# An antibody Fv against a small secreted protein

The target is a secreted protein, or possibly one domain of it. The antibody's site combines a short helix, its flanking loops and a nearby strand.

Target sequence: MKRIGLLIAALAAFHATASSPQAWAESERAMRAACLKASGLKNARVEGDIIHYGDDVGYSALFIGGRYPQPFMKNQPGRELCLYQRATQKAAVQAMEGD

Starting Fv: VH: QVQLVQSGAEVKKPGSSVKVSCKASGYTFTDDFISWVRQAPGQGLEYLGIIDPDDGDINYNEKFKGRVTITADKSTSTAYMELSSLRSEDTAVYYCARDNLDEKGIGEGFDVWGQGTMVTVSS VL: DVVMTQSPLSLPVTLGQPASISCRSSQSLLFIKGTTILYWFQQRPGQSPRRLIYKVSNRASGVPDRFSGSGSGTDFTLKISRVEAEDVGVYYCMQDMTPPFTFGQGTKLEIK

Predicted structure:
């Protein structure tokens, strides 16, 4: 009795977090916050829409715009790509290559 | 020959200020950045700040907020670093270093260093 | 601030043997255009620091080819293929990716 209910609850929790519109909105807010926290740019802001990959890849992406903080860059505008792993809620940013 | 020549050693009392000079020669002074780094006796290297001598643009290490002032005089090809409200922990060798830029405008690190200026803070 | 962690902090080496110094950054140092902005400096006893390696693996002018740098992302290595007596000193890694610019703690190389 107890063990069967535990398995069903685990499967239901996984499906509910993946499909509800409210869960996606909360996930996107968390992603934006995590990406901006990870950013290396001054005055960083999210640019454009979030790009979602399917659950077999399990990542979402967005772009961040801001200014380079390195003195030698003379406050030029810069961009970063943020990858967000949905399962772990971890973000990593990387400066975009120029041109 | 690119050189950075610094002013001589100084002995200061706590609460006073020190101003160290760094005279550049052998290159166009306004082409590259000048950074300031210090080293306490037996310790590692610590960044203080950097200046673009061309327009006076500066980045300070926030750790020294309000105590460090970096300037450059184009007419004499000389950079200056002033540290105020001196404490015994500010006893260190102070270095200037040139941060040259590559063709893409990205820094290539401190390629030329001054000889260092010993600043001793004691009561 | 980006933390630069060197190991070992003390490195006794026999003349003619190789030496290896590790530097780890708390953040990626990969910048634009494939550039990784990581440097190595040598400070001989009583001297100013001297740039050895810039952008991970480029030897500065006048640096012997027994010095080499490698690494990517957050993990970097300085190697000396055959240590000579003149190599005694302290070795520092540095990043200028994120202000304030930060140095590793230093690795003191000694001949044993």
């Amino acid at each position: 009795m107890k063990r069967i209910g535990l398995l069903i609850a685990a499967l239901a929790a996984f499906h509910a977090t993946a499909s509800s519109p409210q869960a996606w909105a909360e996930s996107e807010r968390a992603m934006r916050a995590a990406c901006l926290k990870a950013s290396g740019l001054k005055n960083a802001r999210v640019e454009g829409d979030i790009i979602h990959y399917g659950d077999d890849v399990g990542y979402s992406a967005l772009f961040i715009g801001g200014r380079y903080p390195q003195p030698f860059m003379k406050n030029q505008p810069g961009r970063e790509l943020c990858l967000y792993q949905r399962a772990t809620q971890k973000a990593a940013v990387q400066a975009m290559e120029g041109d | 020959q690119v050189q950075l020549v610094q002013s001589g050693a100084e002995v200061k009392k706590p609460g006073s200020s020190v101003k160290v000079s760094c005279k550049a020669s052998g290159y166009t002074f306004t082409d590259d950045f000048i950074s300031w780094v210090r080293q306490a006796p037996g310790q590692g290297l610590e960044y203080l700040g950097i200046i673009d001598p061309d327009d006076g643009d500066i980045n300070y290490n926030e750790k020294f907020k309000g105590r460090v002032t970096i300037t450059a005089d184009k007419s004499t090809s000389t950079a200056y670093m002033e540290l105020s409200s001196l404490r015994s922990e500010d006893t260190a060798v102070y270095y200037c270093a040139r941060d040259n830029l590559d063709e893409k405008g990205i820094g290539e690190g401190f390629d030329v260093w001054g000889q260092g200026t010993m600043v001793t803070v004691s009561s | 601030d980006v933390v630069m962690t060197q190991s070992p902090l003390s490195l006794p080496v026999t003349l003619g043997q190789p030496a290896s110094i590790s530097c780890r950054s708390s953040q990626s140092l990969l910048f634009i255009k494939g550039t990784t902005i990581l440097y190595w400096f040598q400070q001989r006893p009583g001297q100013s620091p001297r740039r050895l390696i810039y952008k991970v693996s480029n030897r500065a002018s006048g640096v012997p080819d027994r010095f080499s740098g490698s690494g990517s992302g957050t993990d970097f290595t300085l190697k000396i293929s055959r240590v000579e007596a003149e190599d005694v000193g302290v070795y520092y890694c540095m990043q200028d990716m994120t202000p304030p610019f930060t140095f590793g703690q230093g690795t003191k190389l000694e001949i044993k």

Residues are numbered sequentially along each chain, and antibody residues are marked VH or VL. Every structure and binding outcome here is computed, and none has been measured.

The target's helix presents Pro71, Phe72 and Met73, flanked by Tyr68, Pro69, Gln70 and Lys74. Its strand runs through Gln94, Ala95 and Met96 into an acidic tail. In the starting model, VH Asp52, Asp55 and Asp57 form salt bridges with target Lys74, both chains meet the helix, and CDR-L1 reaches the strand and tail. Each round is compared with the incumbent, the best design so far.

## CDR-L1 and CDR-H3

Problem: VL Phe31 lies against target Tyr68, Gln70, Phe72 and Met73. What does VL F31S do?

Solution: The variant is predicted to bind more weakly and is dropped. It cannot be placed reliably on the target, so its contacts are unknown. Serine is probably too small and polar to replace the ring.

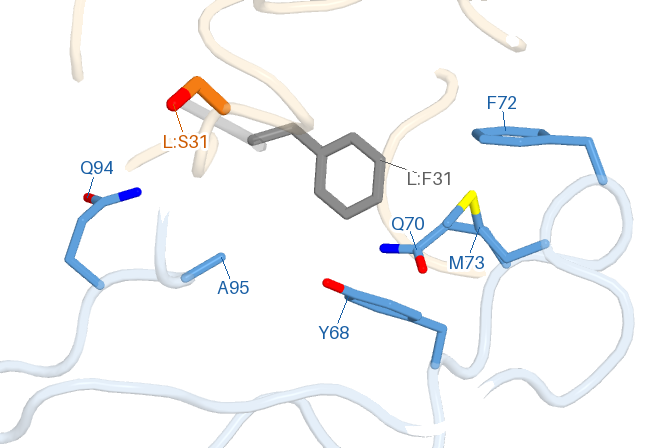
VL F31S is overlaid on the incumbent's pose, with the old side chain gray, the new one orange and target residues, including Tyr68, Gln70, Phe72 and Met73, blue. Each close-up shows one of several predicted models, with close polar atoms joined by dashes; only those that persist from model to model count as bonds in the text.

Problem: VL Leu30 rests on target Gln94, and VL Ile32 on target Tyr68. How do VL L30K and I32L fare together?

Solution: The pair is predicted to be neutral, so the incumbent stays. VL Lys30 only grazes Gln94, while VL Leu32 meets target Tyr68 and Ala95. A small loss and a small gain may cancel.

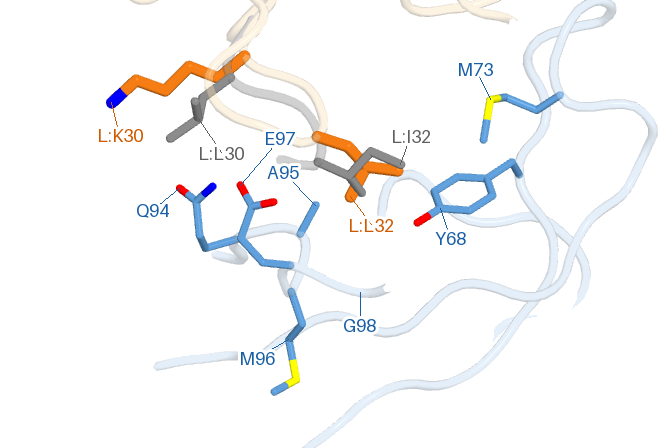
VL L30K and I32L are shown near target Tyr68, Gln94 and Ala95.

Problem: VH Gly107 hardly reaches target Phe72. What happens when VH G107L gives it a side chain?

Solution: Predicted binding is about the same, and the mutation is not kept. The leucine contacts Phe72 and VL Lys33 gains a backbone hydrogen bond to target Glu97. However, VL Ile32 leaves target Tyr68, which may offset those gains.

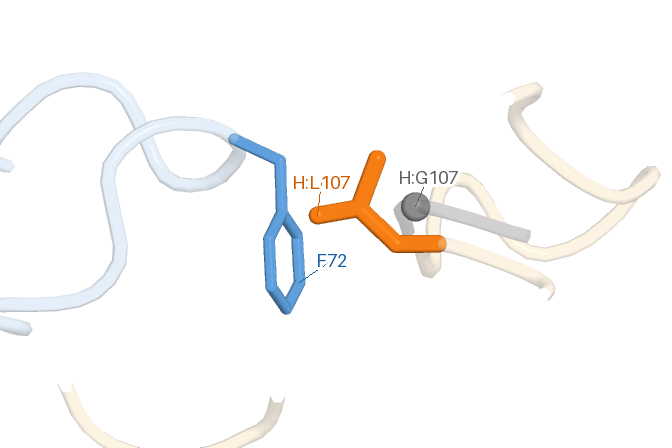
VH G107L is shown beside target Phe72.

Problem: VL Lys33 touches target Gly98 and forms a salt bridge with target Asp99. What follows from VL K33Y?

Solution: The mutation is favored by the calculation and enters the incumbent. The tyrosine lies against target Glu97 and makes a backbone hydrogen bond to it. A broad ring against the tail may be worth more than an ion pair that competes with water.

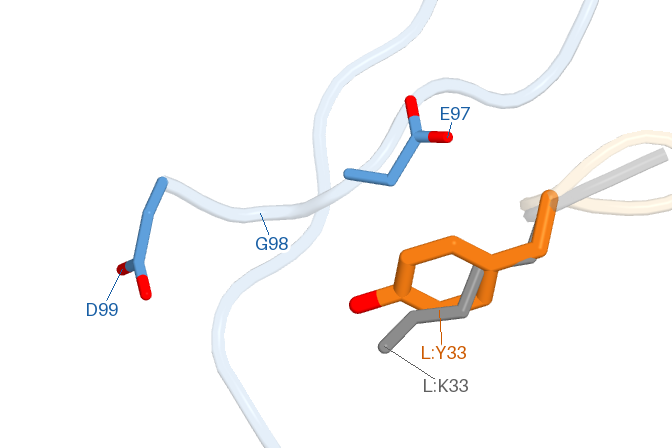
VL K33Y is shown with target Glu97, Gly98 and Asp99.

## CDR-L3 and its surroundings

Problem: VH Ile58 has no consistent contact with the target, while VL Met97 makes a backbone hydrogen bond to target Gln70. What is the effect of VH I58T with VL M97T?

Solution: The variant is predicted to bind far more weakly and is set aside. VH Thr58 still makes no lasting contact, VL Thr97 keeps the bond, and VL Ile37 moves onto target Phe72. These contacts do not explain the drop, and neither mutation can be blamed alone.

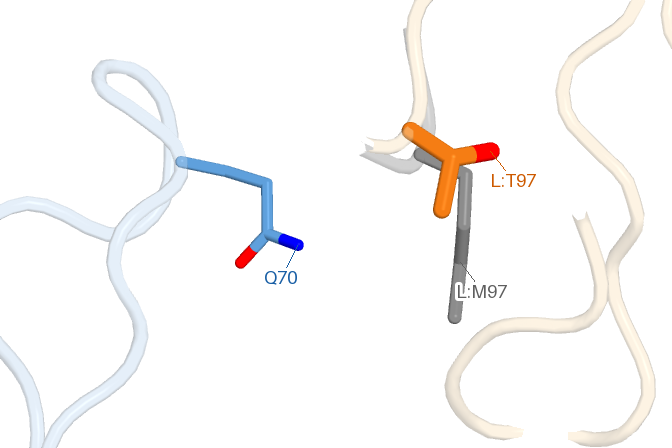
VL M97T is shown beside target Gln70.

Problem: VL Ile37 brushes target Phe72, and VL Asp96 sits directly against it. How does the design respond to VL I37L and D96L?

Solution: It is predicted to bind more tightly, and both mutations are carried forward. VL Leu37 remains at the edge of Phe72, and VL Leu96 lies against it. Replacing a carboxylate beside a nonpolar ring plausibly lowers the cost of shedding water, although neither mutation is tested alone.

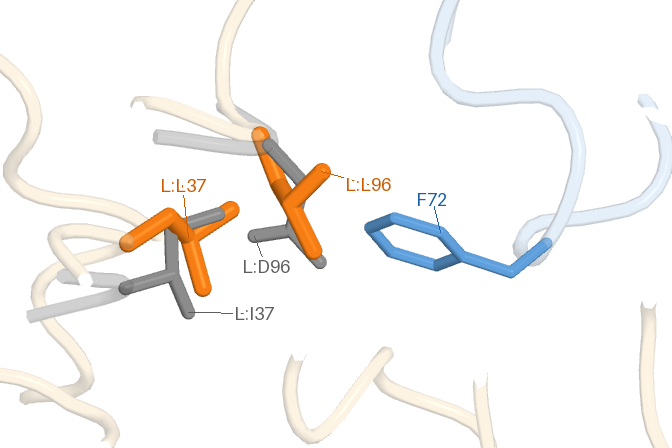
VL I37L and D96L are shown with target Phe72.

## CDR-L1 and the contacts around target Gln70

Problem: VL Phe31 now contacts target Tyr68, Gln70 and Met73, and VL Tyr33 holds target Glu97. What comes of VL F31T with Y33I?

Solution: The calculation strongly disfavors the pair, and the incumbent stands. No dependable arrangement of the complex emerges. Losing both rings probably strips CDR-L1 of much of its contact surface, but their shares cannot be separated.

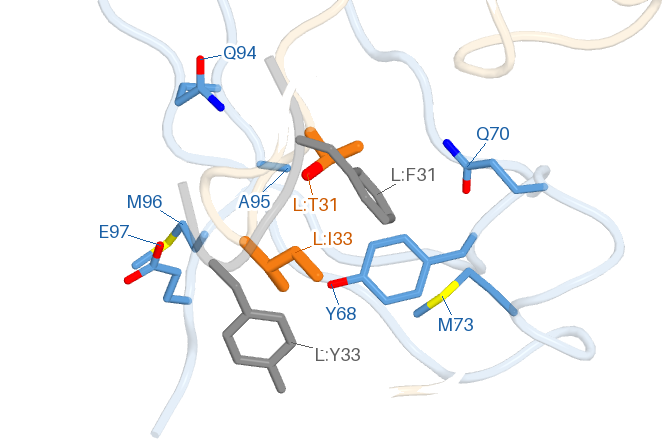
VL F31T and Y33I are overlaid on the incumbent's pose near target Tyr68, Gln70, Met73 and Glu97.

Problem: VL F31L puts an aliphatic side chain where the ring spans target Tyr68, Gln70 and Met73. How does it compare?

Solution: It is predicted to be strongly deleterious and is not kept. Of those partners, leucine retains only Tyr68. VL Leu30 also loses a backbone hydrogen bond to target Gln94, VL Ile32 leaves Tyr68, and VL Tyr33 no longer rests on target Glu97. The ring seems to position the whole loop.

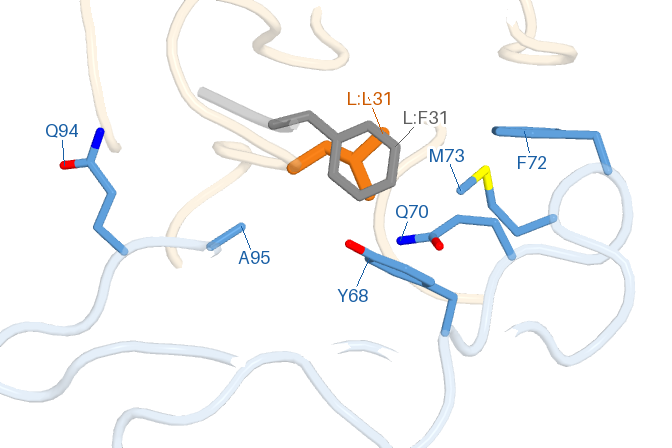
VL F31L is shown among target Tyr68, Gln70, Phe72 and Met73.

Problem: VL Tyr33 lies along target Glu97 with a backbone hydrogen bond, and VL Met97 has a similar bond to target Gln70. What do VL Y33N and M97N do?

Solution: Much weaker binding is predicted, so both are discarded. The model finds no trustworthy placement. Two short polar side chains may offer too little surface, though either mutation could be responsible.

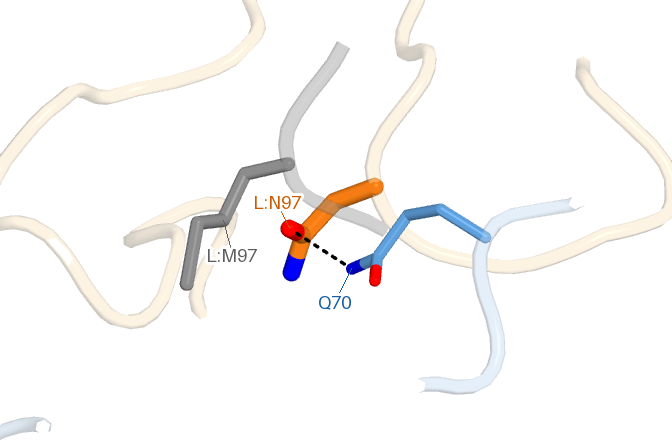
VL M97N is shown next to target Gln70.

Problem: VL F31V swaps the ring that meets target Tyr68, Gln70 and Met73 for a branched side chain. What is the result?

Solution: The variant is heavily disfavored by the calculation, and phenylalanine stays. Valine merely skims target Ala95. VL Leu30 loses its bond to target Gln94, VL Ile32 leaves Ala95, and VL Leu37 replaces VL Leu96 against target Phe72. Valine appears too short to span the site.

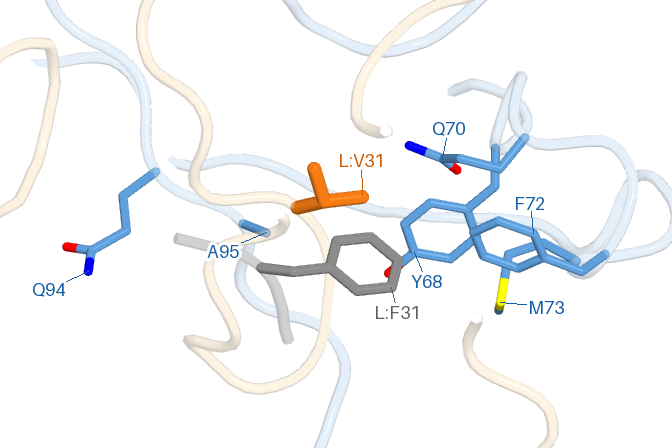
VL F31V is shown with target Tyr68, Gln70, Met73 and Ala95.

Problem: VL F31Y adds a hydroxyl to that same ring among target Tyr68, Gln70 and Met73. How is it received?

Solution: This variant is also predicted to bind far more weakly and is dropped. Tyrosine keeps Tyr68 and Gln70 and hydrogen-bonds to the latter, but it misses Met73, and the bond from VL Leu30 to target Gln94 disappears. The space probably cannot take an extra polar group without shifting the loop.

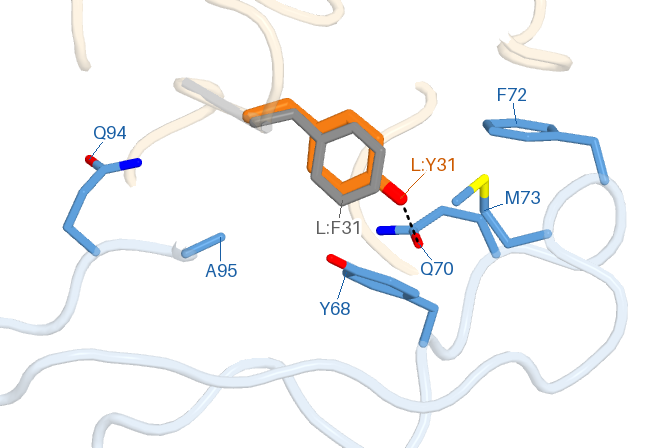
VL F31Y is shown near target Tyr68, Gln70, Met73 and Gln94.

## The base of CDR-H3

Problem: VH Asp99 makes only glancing contact with target Phe72. What does VH D99F change?

Solution: The mutation is predicted to be beneficial and joins the incumbent. The new ring lies against Phe72, as VL Phe101 now does too, while VH Phe33 leaves target Pro71 and VH Ile106 leaves Phe72. An aromatic neighbor likely suits Phe72 better than a charged one.

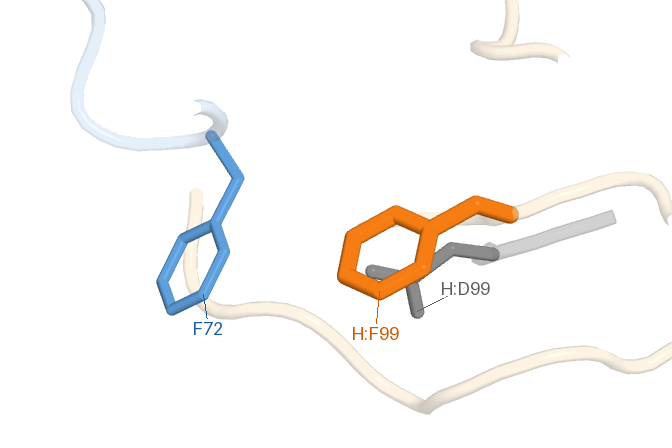
VH D99F is shown beside target Phe72.

## VL along the tail and helix

Problem: VL Tyr33 rests against target Glu97. What happens with the positive charge of VL Y33R?

Solution: The calculation disfavors it, and tyrosine is retained. Arginine touches Glu97 and forms a salt bridge with it, but VL Phe31 loses target Ala95 and VL Leu96 loses target Phe72. As with the original lysine, an ion pair seems less useful here than the ring.

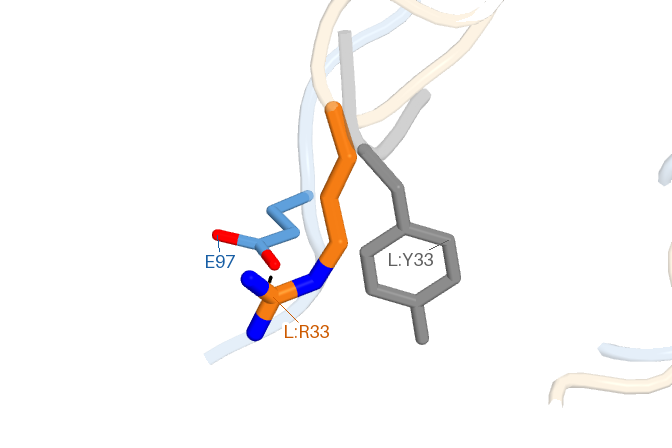
VL Y33R is shown with target Glu97.

Problem: VL Ile32 now contacts target Tyr68, Ala95, Met96 and Glu97, while VL Leu37 just reaches target Phe72. How do VL I32M and L37Y fare?

Solution: Together they are predicted to be highly deleterious, and neither is kept. VL Tyr37 meets Phe72, but VL Met32 contacts target Tyr68 and Met73 and gives up the strand. VL Leu30 loses its bond to target Gln94, VL Phe31 loses Ala95, and VL Leu96 loses Phe72. A looser hold on the strand, crowding by tyrosine or both could account for this.

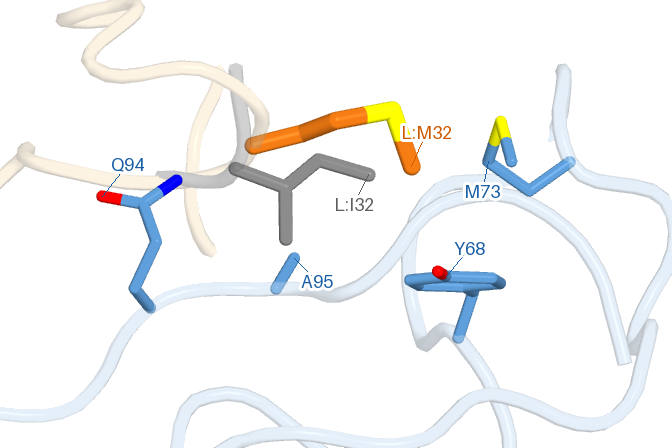
VL I32M is shown near target Tyr68, Met73, Gln94 and Ala95, with the incumbent overlaid on the variant's pose.

Problem: VL Leu37 sits at the fringe of target Phe72, and VL Phe101 contacts both it and target Pro71. What about VL L37Y with F101N?

Solution: Predicted binding is far weaker, leaving the incumbent unchanged. VL Tyr37 and Phe31 gain contact with Phe72, but VL Asn101 has no lasting partner on the target, and VL Leu30, Phe31 and Ile32 each lose a strand contact. Removing the ring may uncover the helix, though L37Y could also contribute.

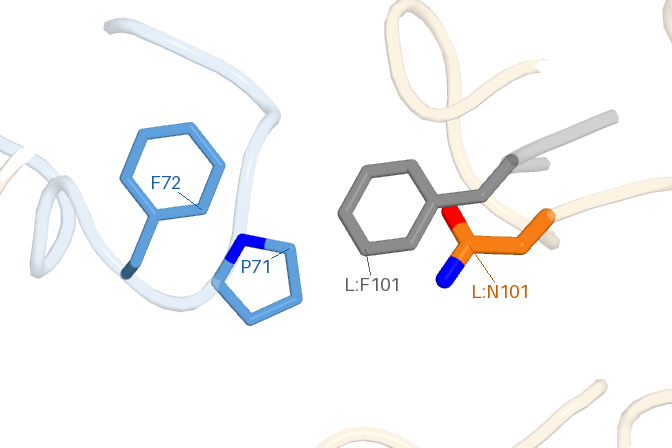
VL F101N is shown with target Pro71 and Phe72.

## The whole interface

The best design carries VL K33Y, I37L and D96L with VH D99F. It is predicted to bind far more tightly than the start, with moderate confidence in the modelled interface.

Final Fv: VH: QVQLVQSGAEVKKPGSSVKVSCKASGYTFTDDFISWVRQAPGQGLEYLGIIDPDDGDINYNEKFKGRVTITADKSTSTAYMELSSLRSEDTAVYYCARFNLDEKGIGEGFDVWGQGTMVTVSS VL: DVVMTQSPLSLPVTLGQPASISCRSSQSLLFIYGTTLLYWFQQRPGQSPRRLIYKVSNRASGVPDRFSGSGSGTDFTLKISRVEAEDVGVYYCMQLMTPPFTFGQGTKLEIK

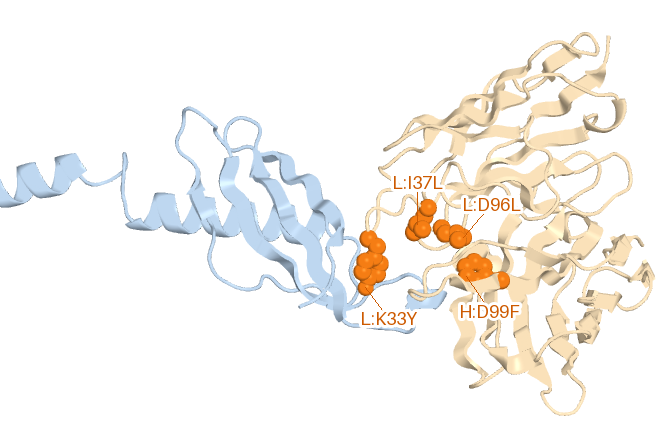
The final complex is shown with the target pale blue, the Fv pale orange and side chains that differ from the start as orange spheres.

The predictions favor nonpolar surroundings for target Pro71 and Phe72, including VH Phe99, VL Leu96 and VL Phe101, over nearby aspartates. Extra contact alone is not enough, since leucine at VH 107 brings no predicted gain. The best model also keeps VH Asp52, Asp55 and Asp57 around target Lys74, although no round tests them.

In CDR-L1, the predictions favor phenylalanine at VL 31 over serine, valine, leucine and even tyrosine. At VL 32 they accept isoleucine or, in a paired mutation, leucine, and at VL 33 they prefer tyrosine to a positive charge. On the evidence of pairs only, they discourage short polar residues at VL 97 and 101, methionine at VL 32 and tyrosine at VL 37. Overall, they favor a binder that covers the helix with nonpolar side chains while keeping CDR-L1 seated along the strand.